Researcher: The target is a DUF2577 domain-containing protein from Oscillospiraceae, possibly just one domain of it, and the binder is a nanobody. Both are numbered sequentially, without an antibody scheme.

Target: MEENPYAGILEVVRTDADARSASPWVIGTVAATAPLTVMLGGIPLSGADLLVNPQLLPHEETAALSELKGSLEGSPAVSVTNGSLEAKALLGGVLVPGDRVAMLASADGQQYVVICKVVSA

Starting nanobody: QVQLQESGGGLVQAGGSLRLSCAASGTTFSILIMGWYRQAPGKERELVAGISPRGTTNYADSVKGRFTISRDNAKNTVYLQMNSLKPEDTAVYYCAVLNPGGGRYGEALLYWGQGTQVTVSS

Modelled complex:
């Protein structure tokens, strides 16, 4: 069995790079949603500690549907071949306790921006 | 870099009280998210209490009502007042500050002090 002479060098390079690498983001865990509370290292952040992507909170969305087809029940029945619809949906909060969120800290470490929910693919 | 110096540990009888202090230097204290953790022999380190820069606090269930975390920004110090101590509170107590960013995979990173021993005898 031949030893790869570069395996030792590669392991040293990987170990050194890992030790010097840090992510600007951090993953927190939602503990509560009213008010939003995110645990980071077991420490809760809420209220003025957080800036939150508003899409993660209860909000309205406008949807426009087009090229709808089908039939409407009635007497007589009506066929729809190219319908459209615009609606507002009131969406409940996207986050529930246990969800994971990606966050960025401000440069002074006083606030965290909650950017998005993350899940395993 | 942040430097953390714990003090106030020692030996105390069950039912007694201790006040732990953690002096922070090397950064502006008022911006730090800080906590107290403890590790008993043979056990994993666990959160005892945390405090945000704006004073929001959290406690482990096992210490609620008995322990109080506080901060004094004028003295760059965080405190843990421990009352009604029990033998199961015996541990090394660590002061910690939260790194603003995460580790390689986004995990929270904490910088630790050296720890102070608390021993509660029955």
């Amino acid at each position: 069995m031949e030893e790869n002479p570069y395996a030792g060098i590669l392991e040293v390079v990987r170990t050194d790079a890992d030790a010097r690498s840090a992510s600007p983001w951090v993953i927190g865990t939602v503990a509560a949603t009213a008010p939003l509370t995110v645990m980071l290292g077991g420490i809760p952040l809420s209220g003025a500690d957080l800036l939150v992507n508003p899409q993660l909170l209860p909000h309205e969305e406008t949807a426009a549907l087009s090229e709808l087809k089908g039939s409407l029940e009635g007497s007589p029945a009506v066929s729809v071949t190219n319908g459209s619809l615009e609606a507002k949906a009131l969406l409940g909060g996207v986050l529930v306790p246990g969800d994971r969120v990606a966050m960025l800290a401000s440069a002074d470490g006083q606030q965290y921006v909650v950017i998005c929910k993350v899940v395993s693919a | 870099q942040v430097q953390l110096q714990e003090s106030g540990g020692g030996l105390v009888q069950a039912g007694g009280s201790l006040r732990l202090s953690c002096a922070a230097s090397g950064t502006t204290f008022s911006i730090l998210i800080m906590g107290w953790y403890r590790q008993a022999p043979g056990k994993e380190r666990e959160l005892v209490a945390g405090i945000s820069p704006r004073g929001t606090t959290n406690y482990a269930d096992s210490v609620k009502g008995r322990f109080t975390i506080s901060r004094d920004n004028a003295k760059n110090t965080v405190y843990l007042q421990m009352n009604s101590l029990k033998p199961e509170d015996t541990a090394v107590y660590y002061c910690a500050v939260l790194n603003p960013g995460g580790g390689r995979y986004g995990e929270a990173l904490l910088y630790w002090g050296q720890g102070t021993q608390v021993t509660v005898s029955s």

Where is the site?

Modeller: It spans the target's stretch from Ser21 to Ile27, a largely hydrophobic patch from Leu40 to Leu45 with Asp49 nearby, and the region around Gln110 and Tyr112. Every structure here, and every gain, loss or tie, is computed rather than measured.

Researcher: What does R54K+G106K do?

Modeller: It scores below the starting design, with no reliable pose. The binder's Arg54 in CDR2 originally rests on target Ala48, while Gly106 in CDR3 hydrogen-bonds backbone to backbone with target Ile27. A side chain might crowd that pairing, but this round cannot separate the replacements.

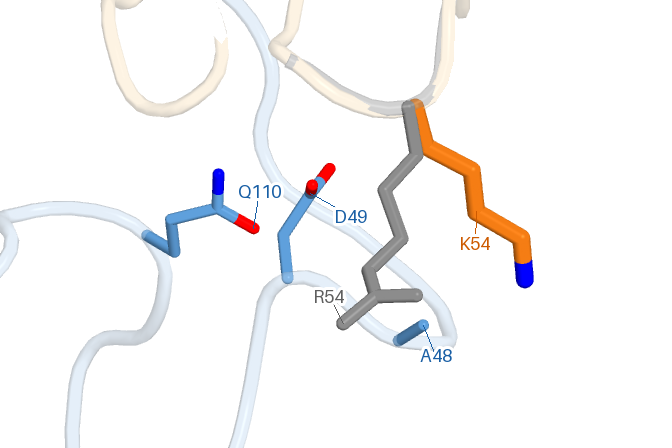
R54K near target Ala48, Asp49 and Gln110, with the old side chain gray, the new one orange and target residues blue. Each close-up shows one of several predicted models, with close polar atoms joined by dashes; only those that persist from model to model count as bonds in the text.

Researcher: And G101A, in CDR3?

Modeller: It scores level with the start. Glycine grazes the target from Ser23 to Val26, and alanine only brushes Ala22 and Ser23. Binder Ser30 loses its backbone hydrogen bond to target Gln110 at no apparent cost.

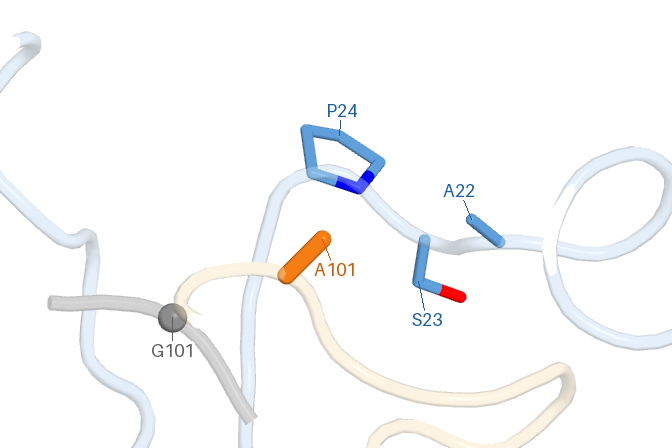
G101A beside target Ala22, Ser23 and Pro24.

Researcher: What about P100L next door?

Modeller: The score is about the same. Proline's backbone hydrogen bond to target Tyr112 gives way to leucine packing against Val26 and Tyr112, perhaps an even trade.

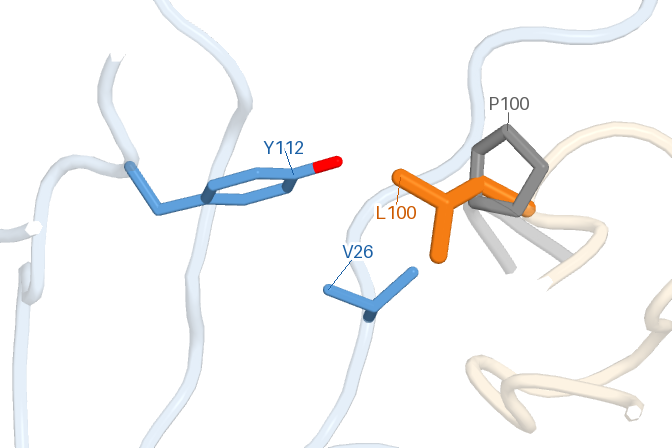
P100L with target Val26 and Tyr112.

Researcher: How does I33Q fare in CDR1?

Modeller: It ties with the start. Isoleucine lies against target Ile43, Leu45 and Tyr112, and glutamine keeps the first two despite its polar tip. Binder Leu98 gains contact with Ile43, possibly compensating, while the Ser30 bond goes again.

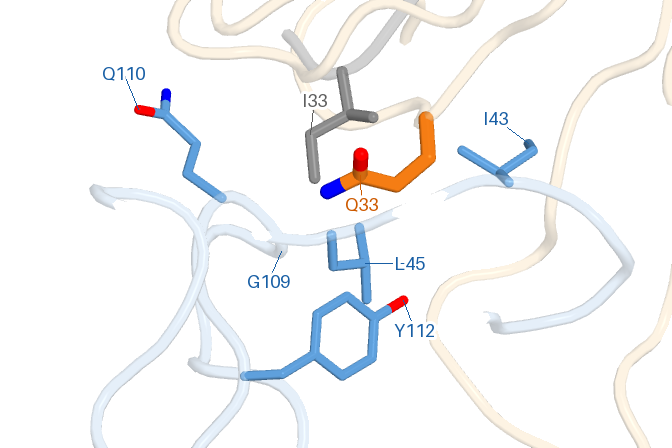
I33Q among target Ile43, Leu45 and Tyr112.

Researcher: What happens with S52A+G102S+G106F?

Modeller: That scores below the start and has no dependable placement. Alanine lacks the hydroxyl that lets binder Ser52 bond to target Asp49. The replaced glycines pair with the target backbone, Gly102 at Ser23 and Trp25 and Gly106 at Ile27, so any of these changes could be responsible.

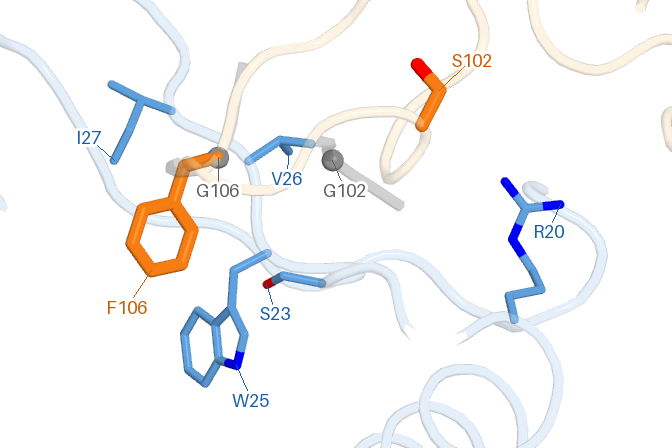
G106F and G102S near target Ser23, Trp25 and Ile27.

Researcher: And I31Y+G102Q+R104E?

Modeller: It also scores below the start, without a convincing pose. Binder Ile31 only skims target Asp108 to Gln110, whereas Gly102 and Arg104 both bond to target Ser23 through their backbones. Enlarging the glycine or reversing the charge may unsettle CDR3.

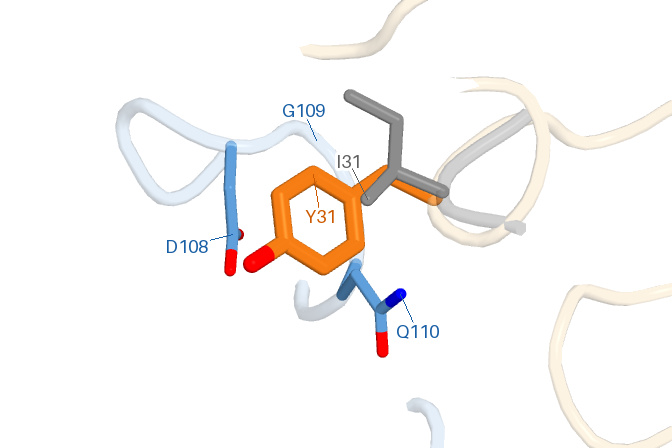
I31Y beside target Asp108, Gly109 and Gln110.

Researcher: What does N58G do in CDR2?

Modeller: It scores above the start and becomes the best design so far. Asparagine leans on target Pro44, which glycine hardly reaches. Binder Thr56 now packs there, and Arg54 against target Asp49, so removing the side chain may let CDR2 settle better. That comes despite losing the Ser30 bond and binder Ala108's packing on target Leu40.

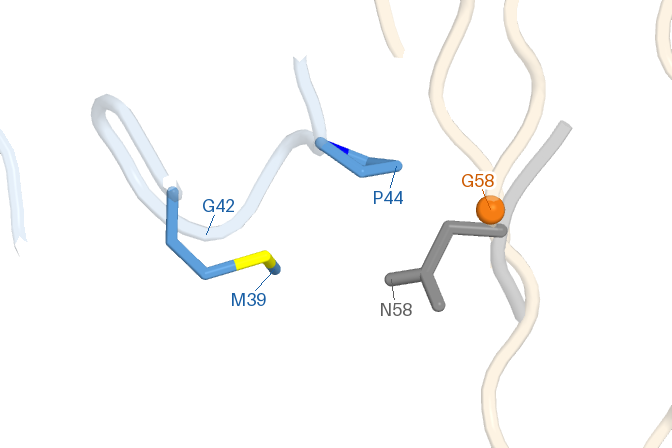
N58G near target Met39, Gly42 and Pro44.

Researcher: With Gly58 in place, what about P53V?

Modeller: It scores on a par with the best design so far and is not kept. Proline sits against target Gln110, and the similarly compact valine adds Gly109 without evident benefit.

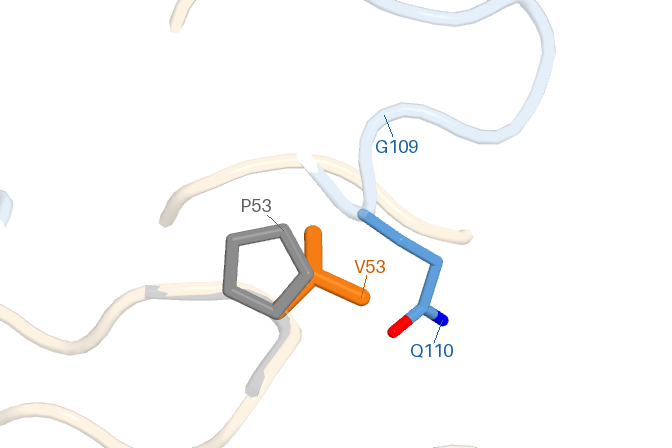
P53V with target Gly109 and Gln110.

Researcher: How does T56D+Y105K turn out?

Modeller: It scores far below, and no trustworthy pose emerges. Binder Thr56 packs against target Pro44 and hydrogen-bonds to Asp49, so an aspartate there would plausibly be repelled. Binder Tyr105 only brushes target Trp25 and Ile27, though its replacement may contribute.

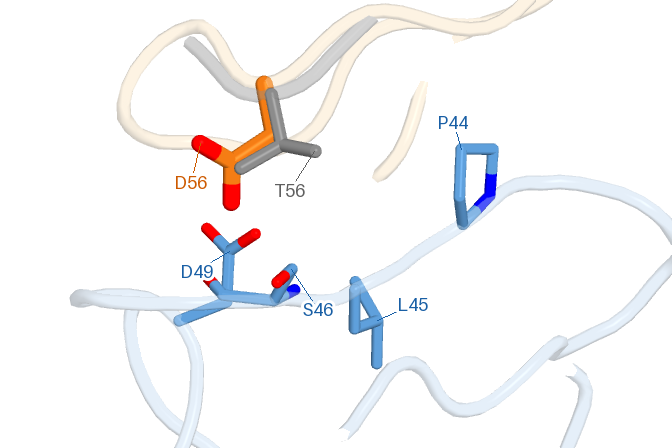
T56D near target Pro44, Ser46 and Asp49.

Researcher: And R54K+G101R?

Modeller: The pair scores above the best design so far and takes its place. Lys54 keeps arginine's contacts with target Ala48 and Asp49 and adds Gln110. Arg101 reaches further than glycine, packing against target Ser23 and Pro24 and bonding to the Ser23 backbone, although binder Pro100 loses its bond to Tyr112. Either replacement could bring the gain, and Lys54's presence points to G106K as the first round's problem.

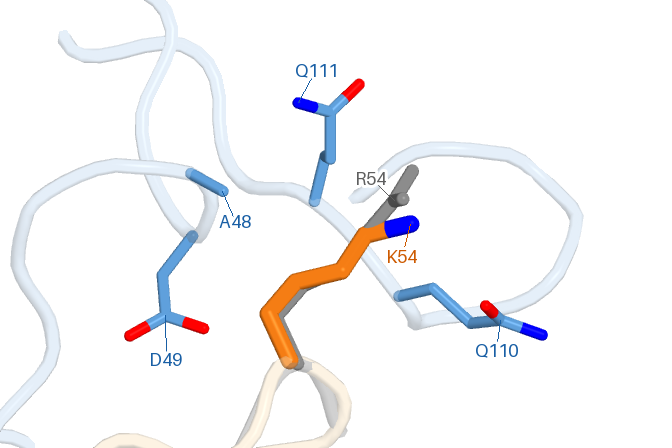
R54K among target Ala48, Asp49 and Gln110.

Researcher: What does G106P do to that design?

Modeller: It scores far below, with no credible pose. Proline has no backbone NH and restricts the chain's shape, either of which could break glycine's pairing with target Ile27.

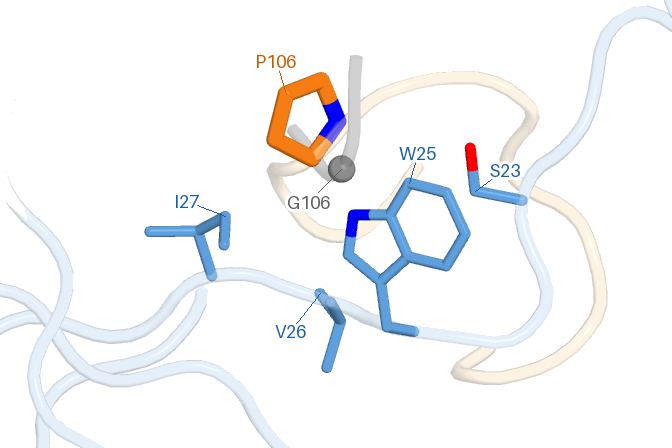
G106P near target Trp25, Val26 and Ile27.

Researcher: What about R101L+G106L?

Modeller: This too lands far below the best design so far, with no settled placement. Leucine cannot make Arg101's side-chain bond to target Ser23. Since glycine and alanine are tolerated at 101, disturbing Gly106's pairing with target Ile27 seems the likelier cause.

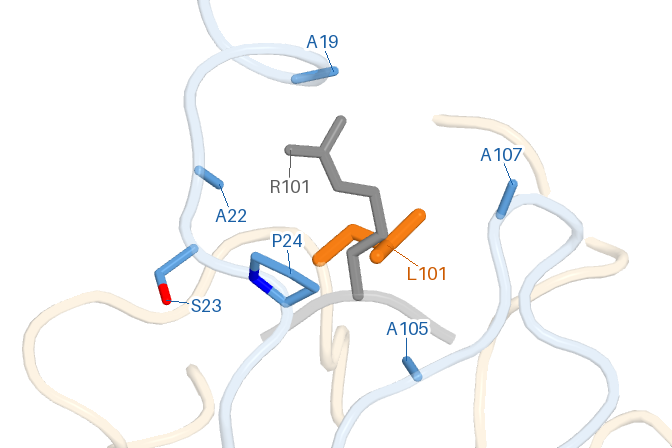
R101L beside target Ala22, Ser23 and Pro24.

Researcher: And I31Y+Y105M?

Modeller: It scores below the best design so far. Tyr31 rests on target Gln110 as isoleucine does, while Met105 skims target Ser23 and Ile27 but loses tyrosine's light touch on Trp25. Such small contact changes do not explain the drop.

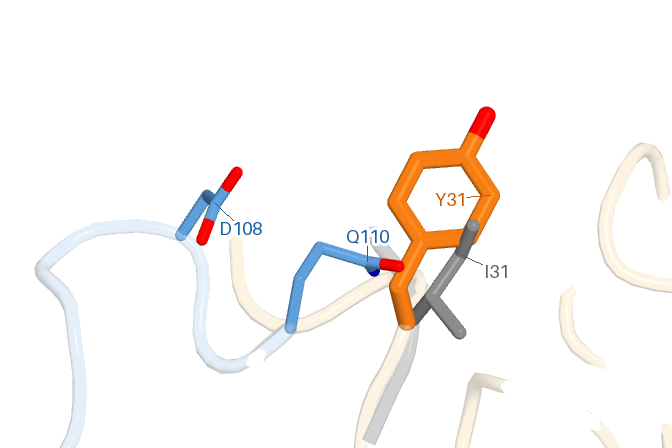
I31Y with target Asp108 and Gln110.

Researcher: How does G106S+E107Q+A108Q fare?

Modeller: Its score falls far below, and the pose is unresolved. Binder Glu107 only grazes target Val26, and Ala108 grazes Val26, Leu40 and Gly41. Even serine may be unsuitable opposite target Ile27, though the glutamines could share the blame.

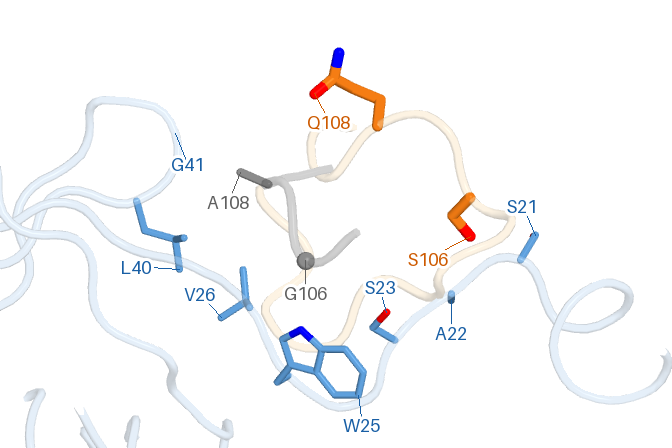
G106S and A108Q near target Trp25, Val26 and Leu40.

Researcher: What happens with F29Y+P53I+G103H?

Modeller: It scores far below the best design so far, and the nanobody shifts. Tyr29 loses phenylalanine's faint contact with target Ala107 and Asp108, while Ile53 stays on target Gln110. His103 lacks glycine's backbone bonds to target Ser23, and binder Gly102 loses its own, suggesting that histidine disturbs the loop. New packing by binder Leu32 and Ile33 accompanies lost packing by Ile31 and Thr56.

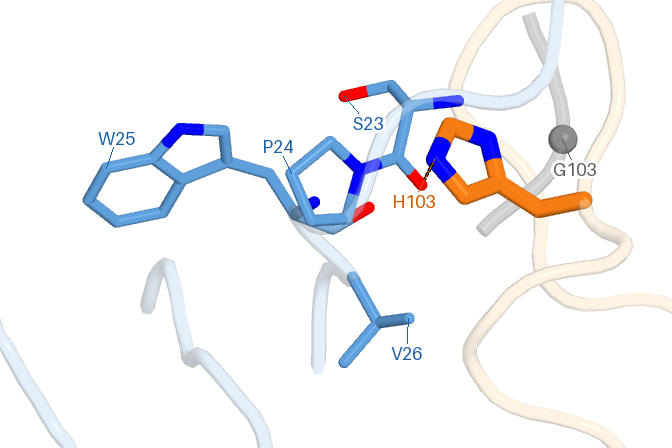
G103H beside target Ser23, Trp25 and Val26.

Researcher: And S30R+A108P+L110Y?

Modeller: That scores above the best design so far and is kept. Pro108 packs against target Leu40 and Gly41, which alanine only grazes, and its ring may also steady CDR3. Tyr110 brushes Gly41, where leucine has no lasting contact, and neither serine nor arginine at 30 holds the target. Binder Leu32 also gains target Gly109, and framework Leu47 gains Ile43. Proline is a plausible contributor, but its effect is not isolated.

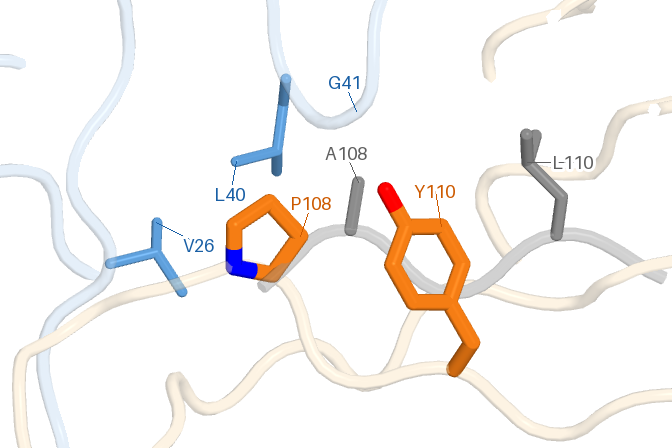
A108P and L110Y near target Val26, Leu40 and Gly41.

Researcher: Which design is best overall?

Modeller: The one carrying S30R+R54K+N58G+G101R+A108P+L110Y. It scores far above the start, and its predicted interface is moderately confident.

Final nanobody: QVQLQESGGGLVQAGGSLRLSCAASGTTFRILIMGWYRQAPGKERELVAGISPKGTTGYADSVKGRFTISRDNAKNTVYLQMNSLKPEDTAVYYCAVLNPRGGRYGEPLYYWGQGTQVTVSS

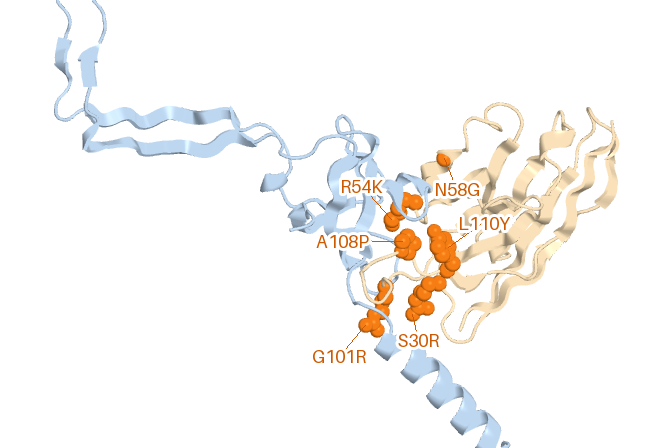
The final complex, with the target pale blue, the binder pale orange and side chains that differ from the start as orange spheres.

Researcher: So what does this target want from a binder?

Modeller: The predictions favor a CDR3 that pairs backbone to backbone with target Ser21, Ser23, Trp25 and Ile27, using Gly102, Gly103, Arg104 and Gly106, with Arg101 bonding alongside. They favor nonpolar packing by binder Ile33, Leu47, Leu98 and Pro108 on the patch from Leu40 to Leu45, where framework Tyr37 bonds to the Gly41 backbone. Around target Asp49, they favor hydroxyls at binder 52 and 56 and a positive side chain at 54, with glycine nearby at 58. Binder positions 33, 53 and 100 each tolerate the single replacement tried.

They disfavor an acidic residue facing Asp49 and replacing Gly102, Gly103 or Gly106. Most of that evidence comes from combined replacements, but it is strongest for Gly106, where every variant scores below the design it comes from.